The target was a BspA family leucine-rich repeat surface protein from a eukaryote, and the sequence used may be only one domain of it. Leucine-rich repeat proteins are built from short, similar segments stacked one on another. The binder was a minibinder of 70 residues, altered by mutations tried in successive rounds, each on the best design so far, the current lead. Neither structures nor outcomes were measured: whether a mutation strengthened, weakened or kept binding was judged by computation alone.

Target sequence: MFYYARSFNQDISAWNVSAVITMSHMFTSARSFNQDIGAWDTSAVTCMTYMFAHAFNQDIGSWDVSAVTIMRAMFFSATCFSHTLCSDAWRDSKSNADQTSMWGHGMFTDTNGGGIC

Starting binder sequence: QPPRLSERIGRANEIIARYLGGRGDQVAAVRSMSAISKLLEENPDPTDEEIAKALPPDTPPRVIEAIRRQ

In silico complex, binder last:
């Protein structure tokens, strides 16, 4: 049983975010948000804590995450996320960023096959 | 049932995206959406002053009130 009449899902894909430093919590629990923001220029972002907790399934593999130092809980409980993020920047983030609880609690990931290569 | 916190955050962020995105201030829109989502996660009953601090200083009171009422 779900009532989603006014849940955020505005098409913000064309926004210029190149000067943004933090996107922490931006889409936390945004259960209806699923716009394709893969073209965003994230090169200045340093923190993505909780950004997509509980929702989201779009391919952000093209994001430049090389400046991000904190990805804590970024995809916590993102049970529909199914994209594999395989760029050099994404692979390097495993060493360069805090990924505590990034994919969920405990021994198992919460996603639907999504993760970093 | 009362609205889930996620639905309240989503409605607040729709207001922010329409107001700040609509005036072309997309960096401020992202900053404010990030700050409001964090605020509501930590304190689901914030004051108008707490909401105003998460928004640009020229934000009209009507926008602040609309966010609070979600």
């Amino acid at each position: 049983m779900f009532y989603y009449a006014r849940s955020f899902n505005q098409d913000i894909s064309a926004w210029n975010v190149s000067a943004v430093i933090t996107m922490s919590h931006m889409f936390t629990s945004a259960r209806s948000f699923n716009q394709d923001i893969g073209a965003w220029d994230t090169s200045a972002v340093t923190c993505m804590t909780y950004m997509f907790a509980h929702a989201f399934n779009q391919d952000i593999g093209s994001w430049d995450v090389s400046a991000v130092t904190i990805m804590r809980a970024m995809f916590f409980s993102a049970t529909c996320f199914s994209h594999t993020l395989c760029s050099d920047a994404w692979r390097d983030s495993k060493s360069n960023a805090d990924q505590t609880s990034m994919w969920g609690h405990g021994m198992f990931t919460d996603t639907n096959g999504g993760g970093i290569c | 049932q009362p609205p889930r916190l996620s639905e309240r955050i989503g409605r607040a962020n729709e207001i922010i995206a329409r107001y700040l995105g609509g005036r072309g201030d997309q960096v401020a829109a992202v900053r404010s959406m990030s700050a409001i989502s964090k605020l509501l996660e930590e304190n689901p009953d914030p004051t108008d002053e707490e909401i105003a601090k998460a928004l640009p200083p020229d934000t009209p009171p009507r926008v602040i009130e609309a966010i609070r009422r979600q």

The site was formed by target loops. Its greasy part included F8, W15, V20 and M26; around these lay polar groups, among them S7, S24, H25 and S29, and the positively charged R6 and R31. In the starting model, the binder's second helix supplied most of the interface. V27, A29, V30 and M33 packed against the greasy part, Q26 reached W15 and N16, and S34 and S37 bonded to S24 and H25. From the first helix A17 met F8 and W15, and from the loop before it S6 lay against S29.

The first round tested S34A, on the second helix. The side chain of S34 had hydrogen-bonded to S24 of the target, both to its backbone and to its side chain. The mutation was inferior by the score, and the starting design remained the current lead. A34 rested on T22 instead. Alanine has no hydroxyl, so the lost hydrogen bonding probably explains the result.

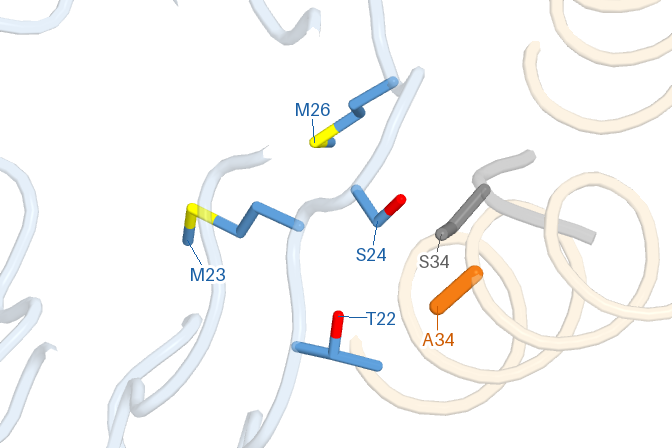
Close-up of S34A, with the old side chain in gray, the new one in orange and target residues T22, M23, S24 and M26 in blue. Throughout, dashed lines are the polar contacts of just the one model drawn; the text goes by what most predictions agree on, which may be fewer bonds.

M33F came next, one position earlier on the same helix. M33 had packed against F8, W15 and M26 of the target. The phenylalanine was predicted to be damaging, and M33 was kept. F33 still touched W15 and M26 but lost F8, while the binder's R11 gained a contact with A5. A stiff aromatic ring may fit this pocket less well than a flexible methionine.

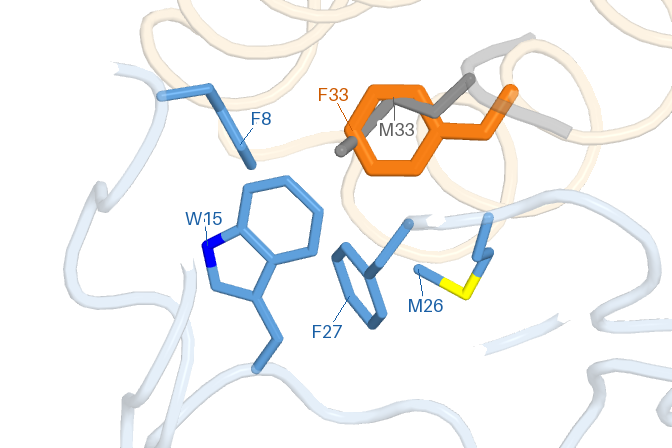
Close-up of M33F beside target residues F8, W15, M26 and F27.

The following round turned to S37L, further along the second helix. S37 had packed against H25 and hydrogen-bonded through its side chain to that residue's backbone. By the score the mutation was far inferior, and it was dropped. The model did not place the complex with confidence, so no new contacts can be read from it. Leucine is both larger than serine and unable to hydrogen-bond through its side chain; either could be the cause.

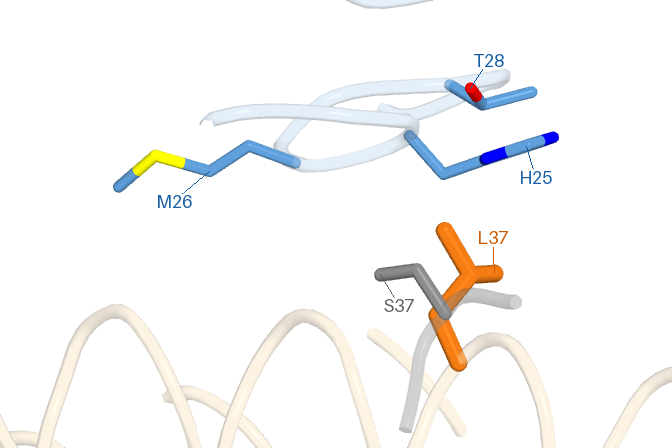
Close-up of S37L beside target residues H25, M26 and T28.

S37Q put a polar side chain at the same position, in place of the serine that bonded to and packed on H25. This too was predicted to be severely damaging, and S37 stayed. Again the modelled pose was too uncertain to interpret. Since glutamine can hydrogen-bond, polarity alone was evidently not enough, and its greater size is the likelier problem.

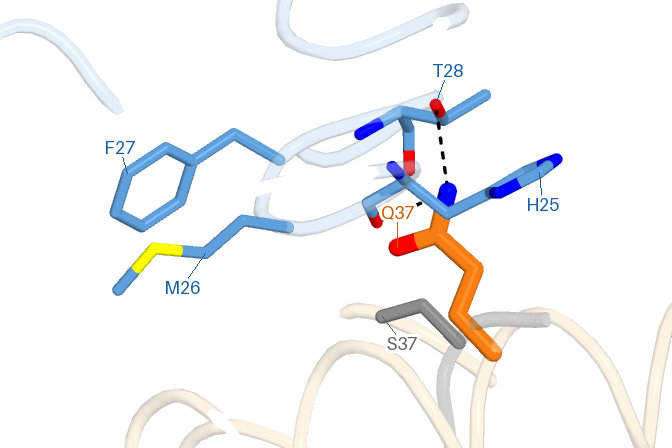
Close-up of S37Q beside target residues H25, M26, F27 and T28.

S37T made a smaller change, keeping the hydroxyl and adding one methyl group where S37 had held H25. The mutation was inferior by the score, though not by as much as leucine or glutamine, and the lead was unchanged. T37 still packed on H25, but the hydrogen bond to its backbone was gone. The extra methyl probably crowded a place that suits serine.

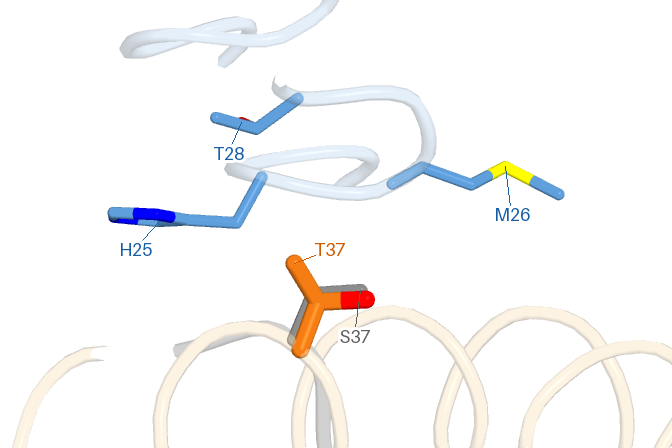
Close-up of S37T beside target residues H25, M26 and T28.

Q26H was tested near the start of the second helix. Q26 had packed on W15 and hydrogen-bonded through its side chain to the backbone of N16. Histidine was superior by the score, and Q26H was carried forward. H26 made the same kinds of contact with the same residues, so the contact list does not explain the gain. Histidine's aromatic ring may simply suit the neighboring tryptophan better.

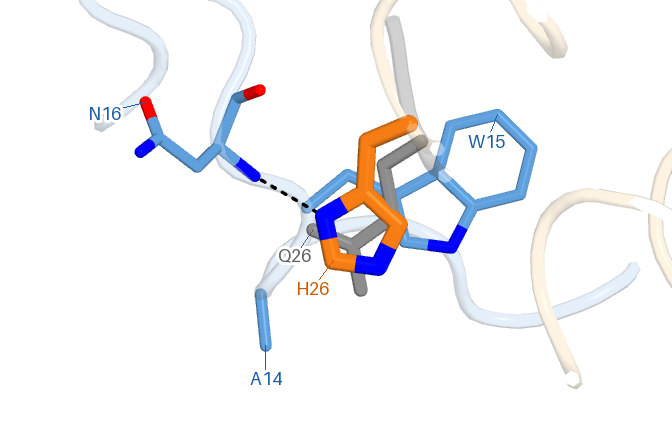
Close-up of Q26H beside target residues A14, W15 and N16.

With H26 in place, G10D altered the first helix, where G10 had only grazed F8. The mutation was predicted to be advantageous and joined the current lead. D10 packed against S7, F8 and S29, and its side chain hydrogen-bonded to the backbone of F8. Elsewhere, E14 gained F8 and S34 gained a bond to the S24 side chain, while S6 lost S29 and V27 lost A19. The binder's R4 also no longer sat near the like-charged R31. The likeliest reason is that aspartate offers a polar, negative side chain where glycine has none.

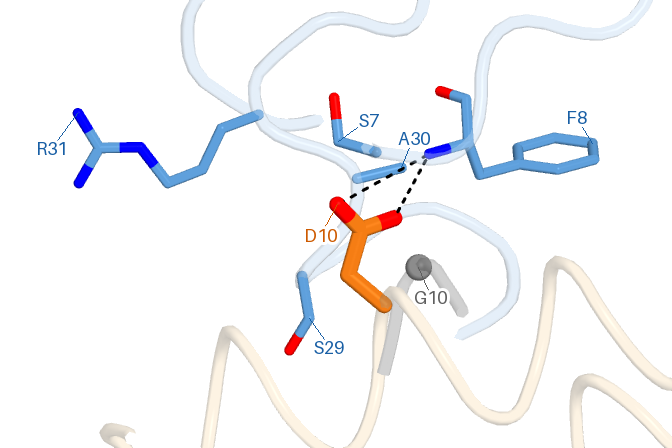
Close-up of G10D beside target residues S7, F8, S29, A30 and R31.

D10W then replaced that aspartate, with its contacts to S7, F8 and S29, by a large aromatic residue. It was far inferior by the score, and D10 was retained. W10 packed on F8, A30 and F33. N13 gained a hydrogen bond to the backbone of M26 and E41 a contact with H25, but I9 lost S29, M33 lost F8 and S34 lost its bond to the S24 side chain. Tryptophan's bulk, without aspartate's charge, probably disturbed the fit.

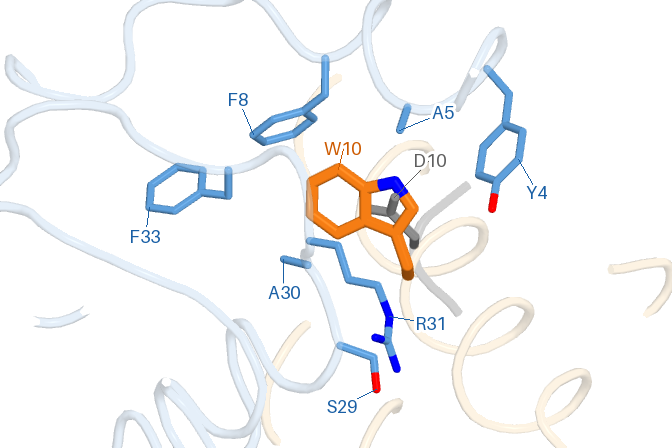
Close-up of D10W beside target residues Y4, A5, F8, S29, A30, R31 and F33.

D10Y offered an aromatic ring with a hydroxyl in place of the same aspartate. The tyrosine was predicted to be strongly damaging, so D10 remained. Y10 kept a side-chain hydrogen bond to the backbone of F8 and packed on F8 and S32, but lost S7 and S29. S6 regained S29 while I9 lost it. Keeping one hydrogen bond was not enough, perhaps because tyrosine is bulky and lacks the negative charge.

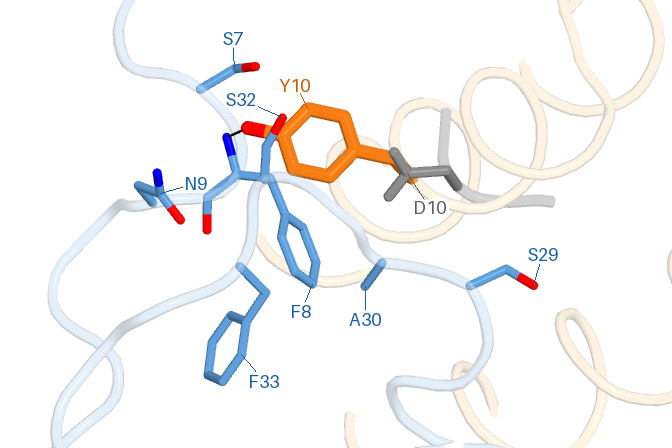
Close-up of D10Y beside target residues S7, F8, N9, S29, A30, S32 and F33.

In A17K, a long charged side chain replaced a small one on the first helix. A17 had packed on F8 and W15. By the score the lysine was far inferior, and A17 was kept. The modelled pose was not reliable enough to show what K17 touched. A long, positively charged side chain is a poor match for the space a small alanine filled between aromatic residues.

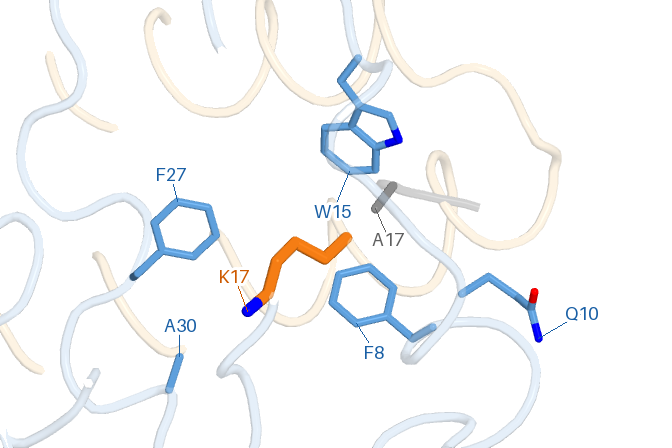
Close-up of A17K beside target residues F8, Q10, W15, F27 and A30.

I9A trimmed the residue next to D10, where I9 had packed on S29. The mutation was superior by the score, and A9 entered the current lead. A9 itself made only slight contact with S29. The gains lay at the binder's start: the backbone of Q1 hydrogen-bonded to Y50, P2 packed on F76 and P3 on T28. The smaller side chain may have let this segment settle closer, though the contacts do not prove it.

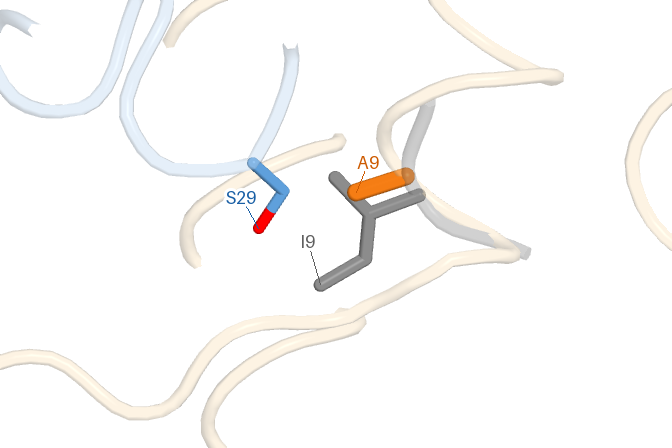
Close-up of I9A beside target residue S29.

P2R changed that opening segment, replacing the proline that packed on F76. It was predicted to be damaging, and P2 stayed in the lead. R2 found no lasting partner on the target. Q1 lost its bond to Y50, P3 lost T28 and Y50, and the binder's R18 came near the like-charged R6. The loss of the proline's greasy contact is a plausible cause.

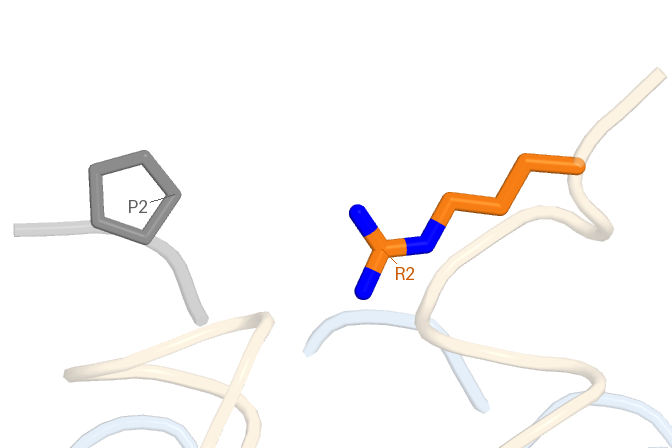
Close-up of P2R, with the old binder laid onto the new pose and no target residue near enough to be drawn.

D10Q returned to the first helix. In the current lead, D10 hydrogen-bonded to S7 and to the backbone of F8, packed on S7, S29 and A30, and formed a salt bridge with R31. Glutamine was far inferior by the score and was rejected. Q10 bonded to the backbone of S29 and packed on S29 and A30. Contacts made by Q1, P3 and S6 also disappeared. Glutamine is polar but neutral, so losing the attraction to R31 probably mattered.

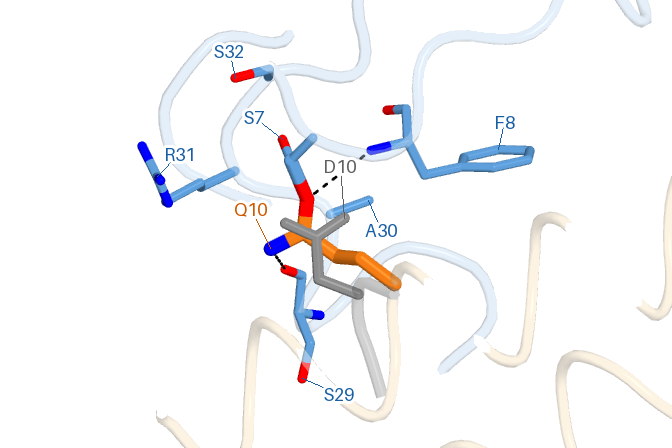
Close-up of D10Q beside target residues S7, F8, S29, A30, R31 and S32.

K38R exchanged one positive residue for another beside S37; K38 had packed on H25. The mutation was predicted to be tolerated, level with the lead, and was not carried forward. R38 kept H25 and added a hydrogen bond to S24. P3 gained H25, while N13 lost its bond to the backbone of M26. The unchanged charge may explain the small effect.

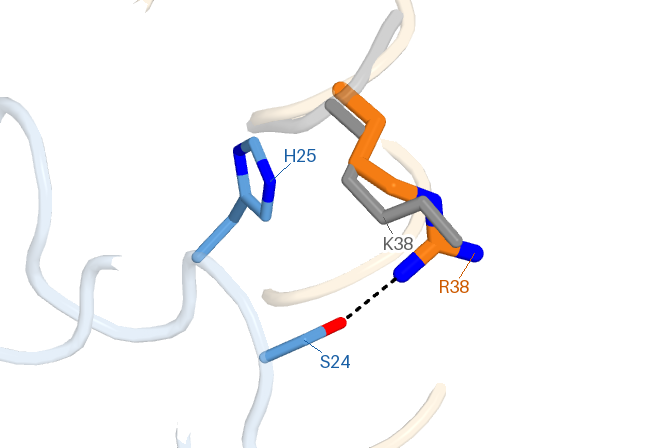
Close-up of K38R beside target residues S24 and H25.

I15V shortened a greasy side chain on the first helix that had packed on A5. By the score it was neither superior nor inferior, and I15 stayed. V15 only brushed A5, and Q70 lost its contact with Y4. Valine remains greasy and is only slightly smaller, which fits the neutral result.

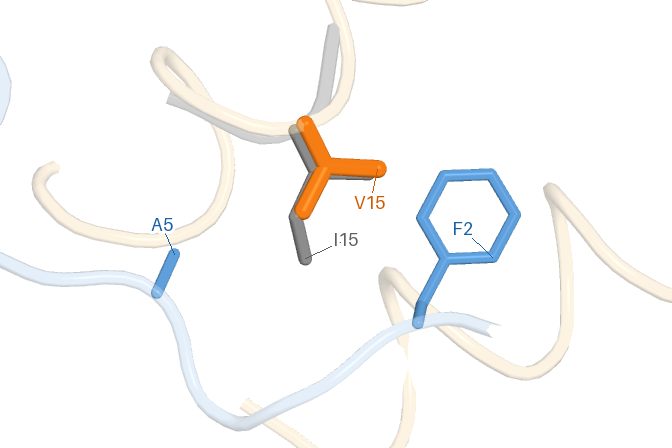
Close-up of I15V beside target residues F2 and A5.

E41S shortened a charged residue on the second helix. E41 had hydrogen-bonded to H25 and S29 and packed on T28. Serine was predicted to be tolerated, with no real change, and E41 was kept. S41 made only slight contact with H25, and E14 lost F8. The contacts alone would have suggested a loss, so they do not explain this outcome.

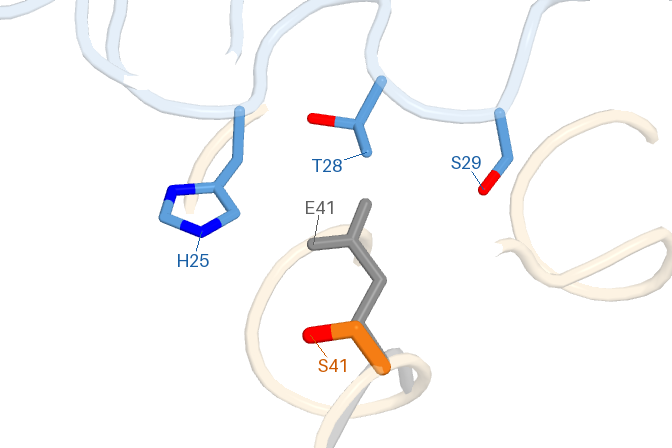
Close-up of E41S beside target residues H25, T28 and S29.

D10M placed a greasy, uncharged side chain where D10 bonded to S7 and the backbone of F8 and bridged to R31. It was far inferior by the score, and D10 was retained. M10 packed on F8, F27 and A30, while Q1, P2 and P3 lost their contacts with Y50, F76 and T28. Methionine cannot replace the aspartate's charge, which probably accounts for much of the drop.

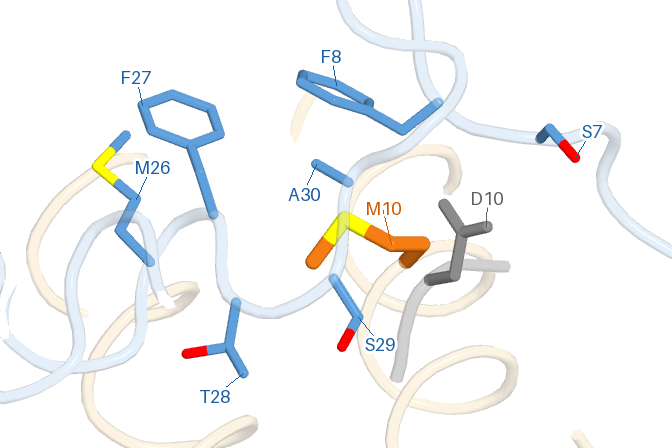
Close-up of D10M beside target residues S7, F8, M26, F27, T28, S29 and A30.

The overall best was therefore the lead carrying I9A/G10D/Q26H, ranked far above the starting design, with an interface modelled confidently.

Final binder sequence: QPPRLSERADRANEIIARYLGGRGDHVAAVRSMSAISKLLEENPDPTDEEIAKALPPDTPPRVIEAIRRQ

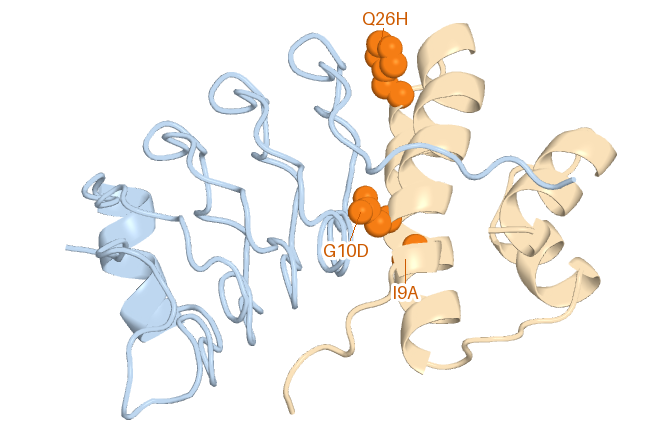
The whole final complex, with the target in pale blue, the binder in pale orange and the side chains that differ from the start as orange spheres.

For this target, the predictions favor a binder whose second helix covers W15, V20 and M26 with greasy side chains. V27, A29 and V30 did this throughout but were never varied; at 33, flexible methionine was preferred to phenylalanine. Beside them, position 34 needs a hydroxyl for S24, and position 37 wants serine itself, since even threonine was inferior. Histidine is favored over glutamine at 26, next to W15 and N16.

On the first helix, position 10 calls for aspartate, facing S7, F8 and R31. Glycine was weaker by prediction, and tryptophan, tyrosine, glutamine and methionine were all far inferior, which points to the negative charge, although other contacts shifted too. Position 17 should stay small: lysine there was badly damaging. Alanine is preferred to isoleucine at 9, perhaps because it lets the opening segment reach the target, and proline suits position 2 better than arginine.

Positions 15, 38 and 41 tolerated the single changes tried, so they seem less critical. What the predictions advise against is bulk at 17 or 37, loss of the hydroxyl at 34, and an uncharged side chain at 10.